Mutating a nanobody against a SnoaL-like protein

The target was a SnoaL-like domain-containing protein from Actinomycetes, possibly just one domain of it.

Target sequence: MTAATREVFERYHACWEARDPDRIAELHTADSVFHLHSGQAPVRGRAAVREAAAGMFALVPDLAFTFVSLRTGEDFWVVQWKLTGTSVSGAAVDVDLADFVVVENGAVKEKHSYVDGMAMQAALASPEAAGAETH

Starting nanobody, numbered sequentially along the chain: QVQLVESGGGLVQPRGSLRLSCAASGFTFSDAIMSWYRQAPGKEREMVSTIFSEGTVRNYSDSVKGRFTISRDNAKNTVYLHMNSLKPEDTAVYYCNANSDYINPWGQGTQVTVSS

The two are predicted to dock like this:
Amino acid sequence: MTAATREVFERYHACWEARDPDRIAELHTADSVFHLHSGQAPVRGRAAVREAAAGMFALVPDLAFTFVSLRTGEDFWVVQWKLTGTSVSGAAVDVDLADFVVVENGAVKEKHSYVDGMAMQAALASPEAAGAETH
Amino acid sequence: QVQLVESGGGLVQPRGSLRLSCAASGFTFSDAIMSWYRQAPGKEREMVSTIFSEGTVRNYSDSVKGRFTISRDNAKNTVYLHMNSLKPEDTAVYYCNANSDYINPWGQGTQVTVSS
Repeated sequence: MTAATREVFERYHACWEARDPDRIAELHTADSVFHLHSGQAPVRGRAAVREAAAGMFALVPDLAFTFVSLRTGEDFWVVQWKLTGTSVSGAAVDVDLADFVVVENGAVKEKHSYVDGMAMQAALASPEAAGAETH
Repeated sequence: QVQLVESGGGLVQPRGSLRLSCAASGFTFSDAIMSWYRQAPGKEREMVSTIFSEGTVRNYSDSVKGRFTISRDNAKNTVYLHMNSLKPEDTAVYYCNANSDYINPWGQGTQVTVSS
């Protein structure tokens, strides 16, 4: 089962590398939960997952994942990334990210992304808001 | 028992090419995510490239994109780094790393030196 879980992880992440929100949502269960733990509420269901992923790509068009490590269980994985990019507001994204993902029948049932919330919120803020706050 | 052995390093001129190899043993290579790292003197070790176990995902650091290509041959338990358009800044010891279940072994490294 851990080899099967790793296969789901690799297939799932390939959709993020392709920046394909429809393919990402397709690999979630119908009632899936996606929660970015950066002060945001969880989203539920494939349509909401698709919109959340599309939103992230729209805000950080060059979003990139640098692999650090993967641990797999029978029905979950934990992956560590360095997440980088430049937001449309011009702010640098350069944060550590860990995903805890629960798998059900070969699909993502739950995805919990843990990130340095202050750094992520600062990177996603508008350039004018970030610049104005420095005075 | 678990081993990663790098080879193919050496002295090369700028704009030259090298192919690094990393031969693996003692674990299920086809299940592993394989990475190349490098470390120049006085600098922290940095990721160069990663290839997932099925080869569907390949990541590159910005400094090597377009110049380096990672590949793997699961039948030979070997990962490769094809390095083209080499620059003096690429001078470093290159390390192979695997991520496989509960083990994350490192190789001993192979020296790449780019000089005029």

All structures and binding effects here were computed from a model of the interface, not measured.

The first step, with the starting nanobody as the template, was D31W/V57Y. In CDR1, D31 had hydrogen-bonded through its backbone to target R6, while V57 in CDR2 had rested against target A14 and E17. The bottom line was poorer predicted binding. W31 kept the backbone bond and reached target A3, and Y57 lay against target H13 and hydrogen-bonded to E17, but binder Y102 lost target R71. The aromatics may have been too bulky beside this helix.

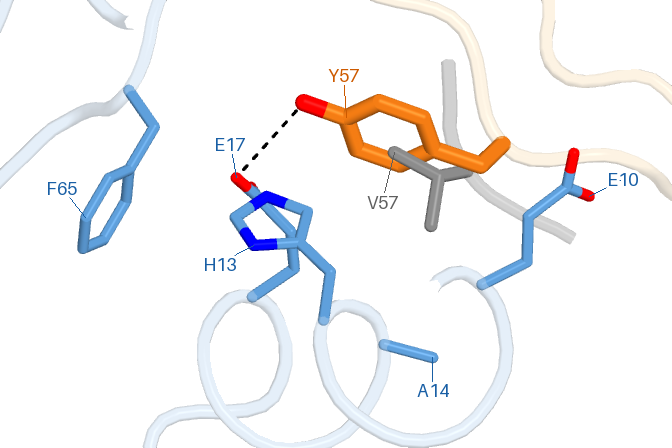
V57Y near target H13, A14 and E17, with the old side chain gray, the new one orange and target residues blue. Dashes in these pictures mark polar contacts in a single prediction; the description keeps to bonds found in a majority of the models.

Next came D31G/N59R, changing D31 again along with N59, a CDR2 residue that had hydrogen-bonded to target E17. Once these were made, the predicted interaction was undermined. G31 retained the bond to target R6, and R59 formed a salt bridge with target E17 and a hydrogen bond to the F65 backbone. Those attractive contacts did not explain the decline, though glycine may have loosened CDR1.

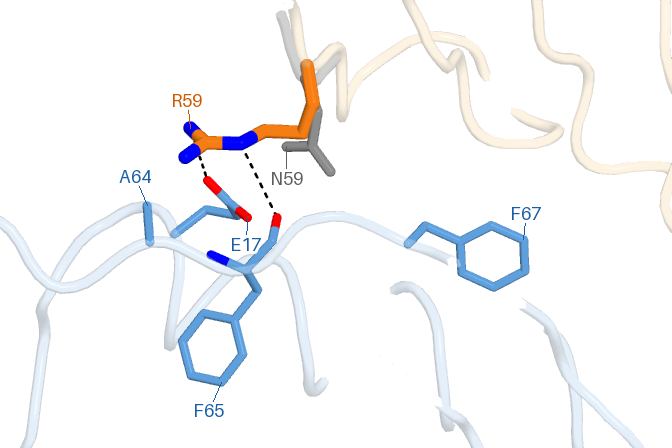
N59R beside target E17, F65 and F67.

F52M/S53R changed neighbors in CDR2. F52 had nestled among target F9, E10, H13, F67 and W81, and S53 had bonded to target E10 through both backbone and side chain. Here predicted binding suffered badly, and the model could not place the nanobody reliably. Methionine may have filled the aromatic pocket poorly, or arginine may have been crowded and repelled by target R6.

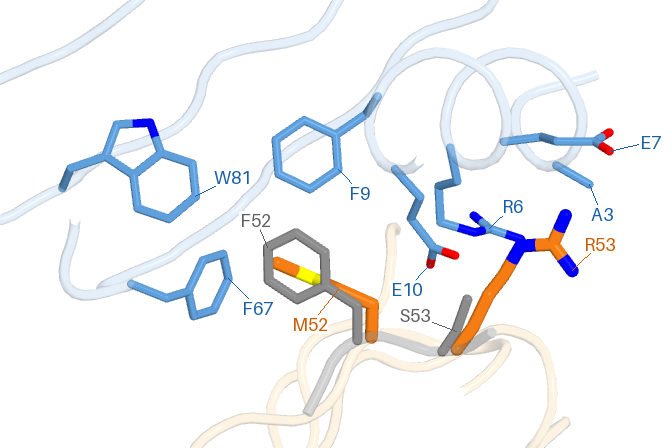
F52M/S53R among target R6, F9, E10, F67 and W81.

N99D/N104G altered CDR3. N99 had sat against target F67 and L70 and hydrogen-bonded to the L70 backbone, whereas N104 had no regular partner. With this pair, the modelled complex seemed far more loosely bound, with no dependable pose. Aspartate lacks asparagine's side-chain donor and would put charge against hydrophobic residues, a plausible cause, although the glycine could also have mattered.

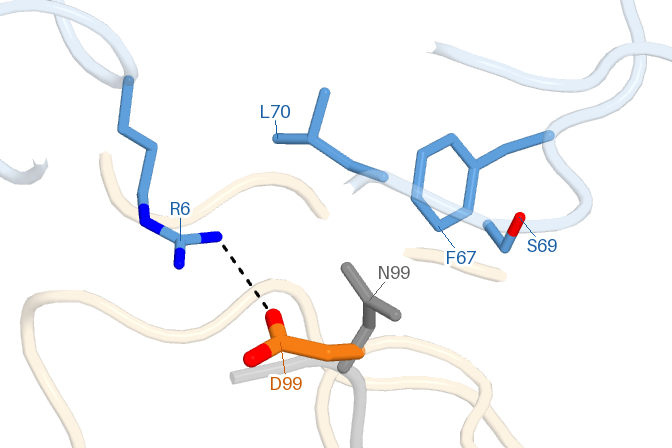
N99D next to target F67 and L70.

S30Q/S53G paired a CDR1 position that had no lasting target contact with the serine that gripped target E10. The bottom line was essentially unaffected predicted binding, so the template stayed. Q30 found no partner, and G53 kept the backbone bond to target E10. Several contacts shifted elsewhere, but the serine hydroxyl appeared dispensable.

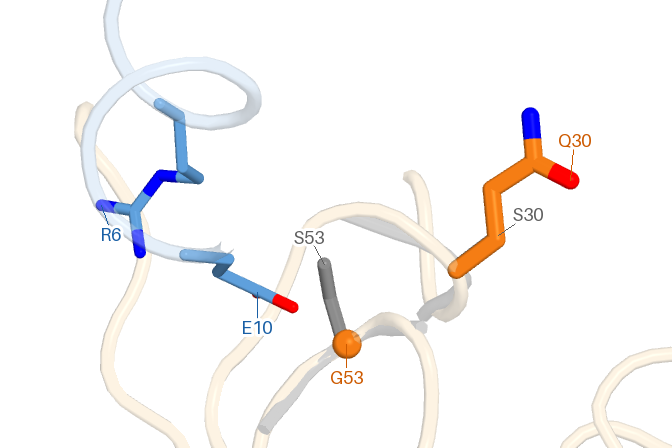
S53G and S30Q with target R6 and E10.

S53V/Y102L replaced that same serine and CDR3's Y102, which had leaned on target R71. Once both were in, the computed interaction weakened. V53 kept the backbone bond and pressed against target R6, while L102 only grazed R71. Binder D31 lost its bond to R6 and F52 lost target H13, suggesting that the branched valine had nudged the loops out of place, though the leucine may have shared the blame.

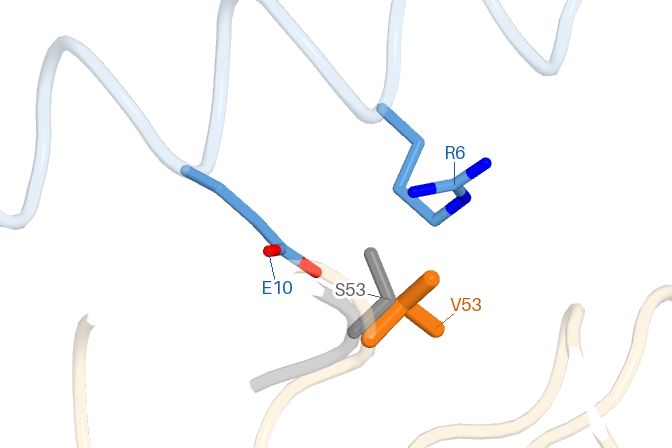
S53V beside target R6 and E10.

S30I/S53N revisited the noncontacting S30 and the E10-binding S53. On the matter of this pair, predicted binding suffered. I30 stayed clear of the target, and N53 bonded to target E10 only through its backbone. Neighboring CDR2 residues gained contacts with E10, so perhaps the loop had shifted to fit a larger side chain that offered no bond of its own.

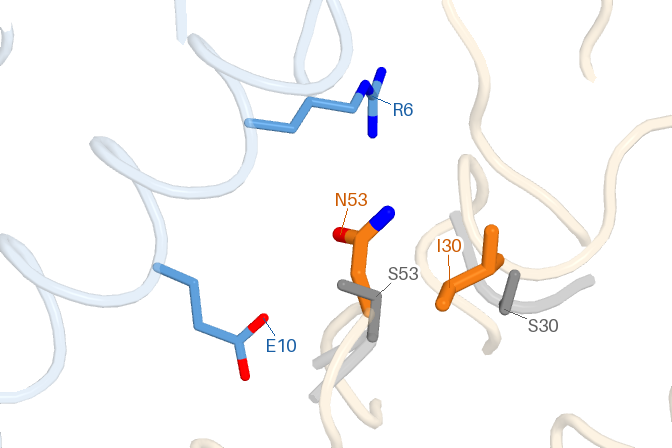
S53N and S30I with target R6 and E10.

F52Y/N99I changed the ring in the target's aromatic pocket and the asparagine bonded to the target L70 backbone. With these mutations, the predicted complex seemed much looser, and no trustworthy pose emerged. The pocket may have had no room for a hydroxyl, and isoleucine could not supply the side-chain hydrogen bond. Either might have been enough.

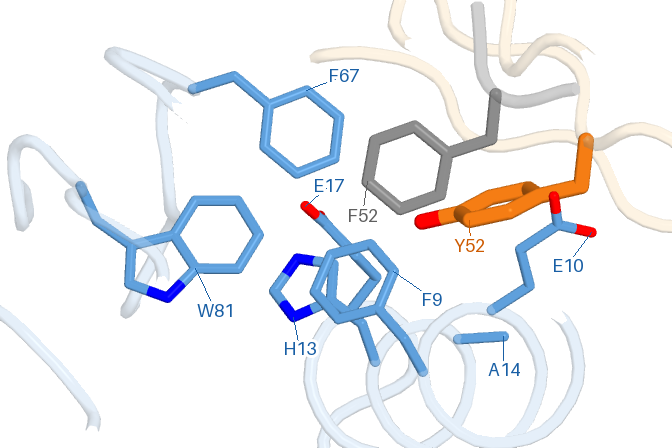
F52Y among target F9, E10, H13, F67 and W81.

F52I/S53D again replaced the pocket phenylalanine and the serine bonded to target E10. The bottom line was much poorer predicted binding, without a settled orientation. Isoleucine lacks a flat ring to lay against the target's aromatics, and aspartate would bring negative charge close to E10, so both were suspects.

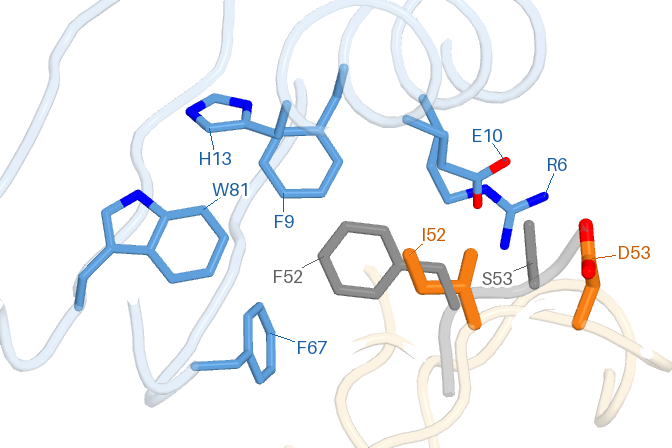
F52I/S53D near target R6, F9, E10, F67 and W81.

T50K/T56V stayed in CDR2, where T50 had touched target F67 and T56 had made no consistent contact. Once these were made, the predicted interaction was severely undermined, leaving no credible pose. A long, charged lysine against F67 seemed the likelier problem, but it was not tested alone.

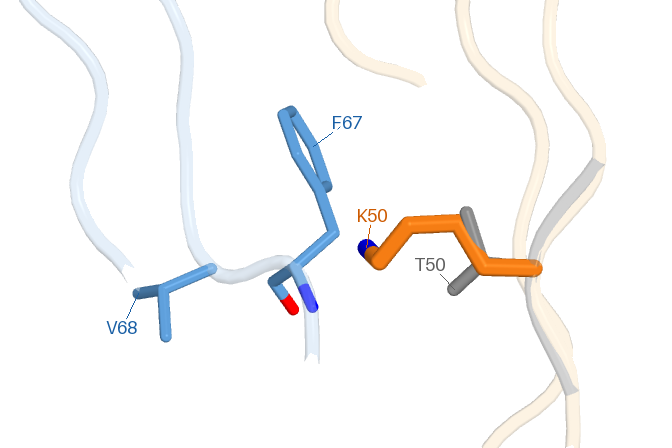
T50K laid onto the template's pose, beside target F67 and V68.

S53P/E54S changed adjacent CDR2 residues whose backbones had both bonded to target E10. For this pair, predicted binding suffered. S54 engaged target E10 through backbone and hydroxyl, but P53 merely rested against it. Proline has no backbone NH to donate, and that missing bond probably outweighed the new one.

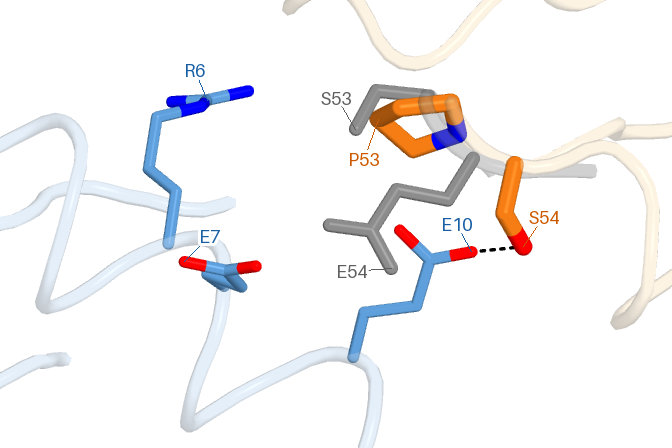
S53P/E54S beside target R6, E7 and E10.

D31E/I103P combined the CDR1 residue backbone-bonded to target R6 with a CDR3 residue that had no stable contact. With these two, the modelled complex seemed more tightly bound, and this design became the template. E31 kept the same bond, and P103 remained off the target. Framework M47 moved from target T66 to V68, and binder Y102 let go of R71. The contacts did not explain the gain, though proline may have steadied CDR3.

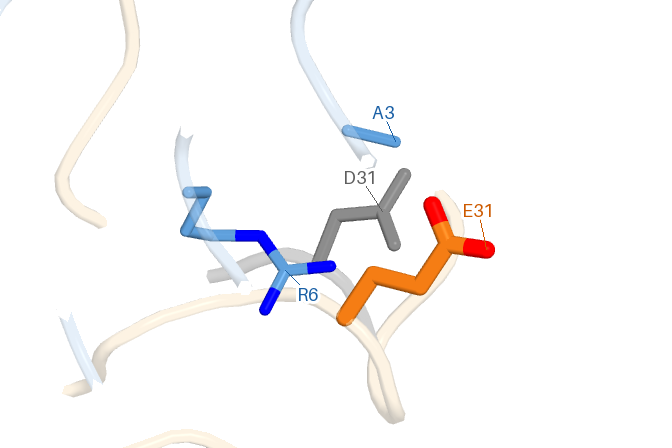
D31E near target A3 and R6.

On the new template, F52R/N99S replaced the ring lying against target F9, E10, H13 and F67 and the asparagine at target F67 and L70. The bottom line was far poorer predicted binding, with no convincing placement. Arginine would force charge into a largely aromatic pocket, while serine was perhaps too short to reach the L70 backbone.

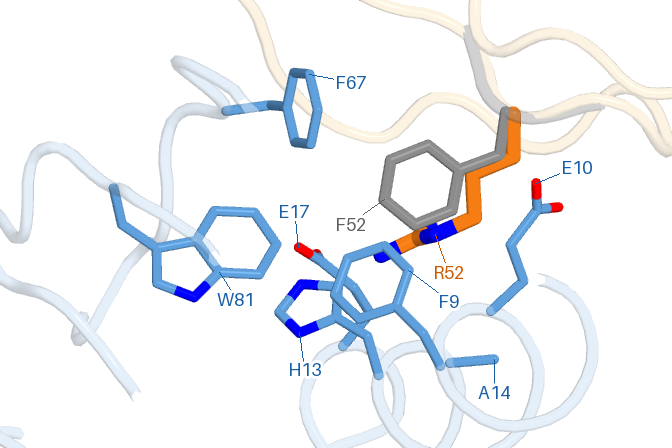
F52R laid onto the template's pose, among target F9, E10, H13 and F67.

E31M/D101S removed the acidic E31, backbone-bonded to target R6, and CDR3's D101, which had only brushed target L70, R71 and T72. Once these were made, the computed interaction deteriorated sharply and the pose became uncertain. Such light side-chain contact hardly accounted for that. Both acids sat near target arginines, so lost electrostatic attraction was one possibility.

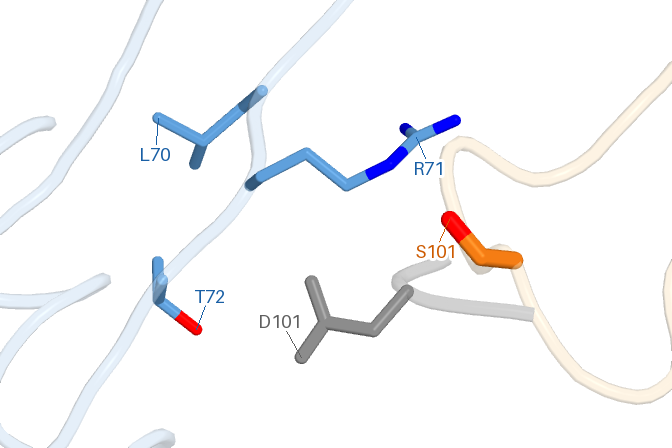
D101S laid onto the template's pose, near target L70, R71 and T72.

S53R/N99L changed S53, which in this template hydrogen-bonded to target R6 as well as E10, and N99, still bonded to the target L70 backbone. Here predicted binding suffered heavily, and no reliable complex was modelled. Each mutation echoed an earlier concern: bulk and positive charge beside target R6, and loss of the asparagine's hydrogen bond.

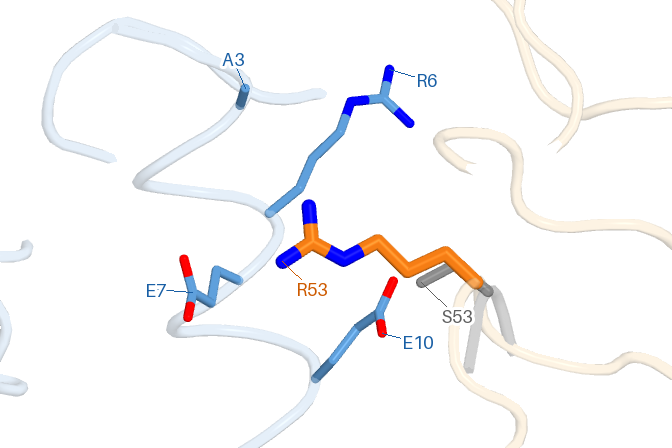
S53R beside target R6, E7 and E10.

S53A/N59T changed the serine at target R6 and E10 together with N59, which in this template touched target T66 and bonded to the F65 and F67 backbones. With this pair, the predicted complex seemed far more tightly bound, and it became the template. A53 tucked against target R6 while keeping its backbone bond to E10. T59 lay against target F65 and F67 and bonded to the F67 backbone. Binder I33 also reached R6, and binder E54 gained a backbone bond to E10 despite their like charges. Compact side chains probably let CDR2 fit closely against both helix and strand, though neither mutation could be credited alone.

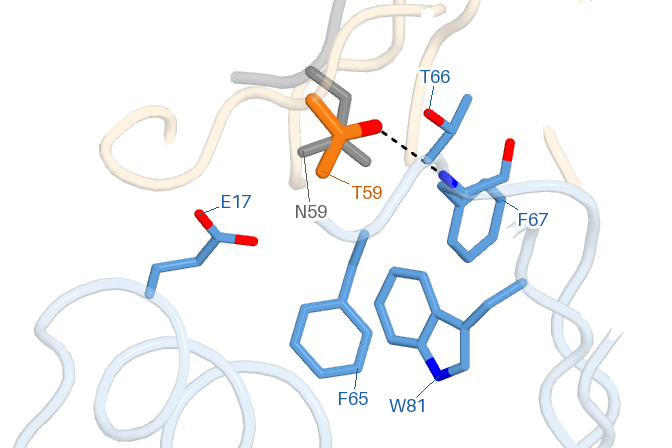
N59T against target F65, T66 and F67.

The best design overall carried D31E/S53A/N59T/I103P. It had a confidently modelled interface and was predicted to bind far better than the start.

Final sequence: QVQLVESGGGLVQPRGSLRLSCAASGFTFSEAIMSWYRQAPGKEREMVSTIFAEGTVRTYSDSVKGRFTISRDNAKNTVYLHMNSLKPEDTAVYYCNANSDYPNPWGQGTQVTVSS

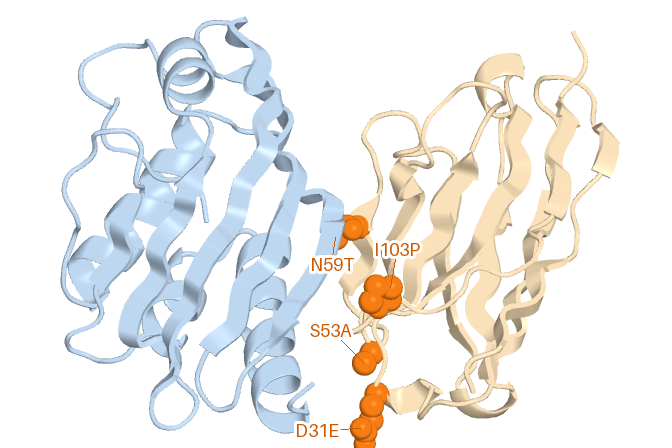
The final complex, with the target pale blue, the nanobody pale orange and the side chains that differ from the start as orange spheres.

For this target, the predictions favored a binder bridging the R6 to A14 stretch of helix and the strand around F67. At the center, binder F52 filled the pocket by target F9, H13 and F67, while binder I33, M47 and T50 gave F67 an uncharged surface. Binder N99 supplied an amide for the target L70 backbone. Every variant replacing F52 or N99 fared much worse, although each carried a second mutation.

Around that core, the predictions favored a small residue at binder position 53 with its backbone NH free for target E10, and a compact threonine at 59 against the strand. The best design also had acids at binder positions 31 and 101, near target R6 and R71, and proline at 103. The choices to avoid appeared to be bulk, charge or proline at 53, lysine at 50, and large residues added just to gain contacts, since even a new salt bridge to target E17 came with poorer predicted binding.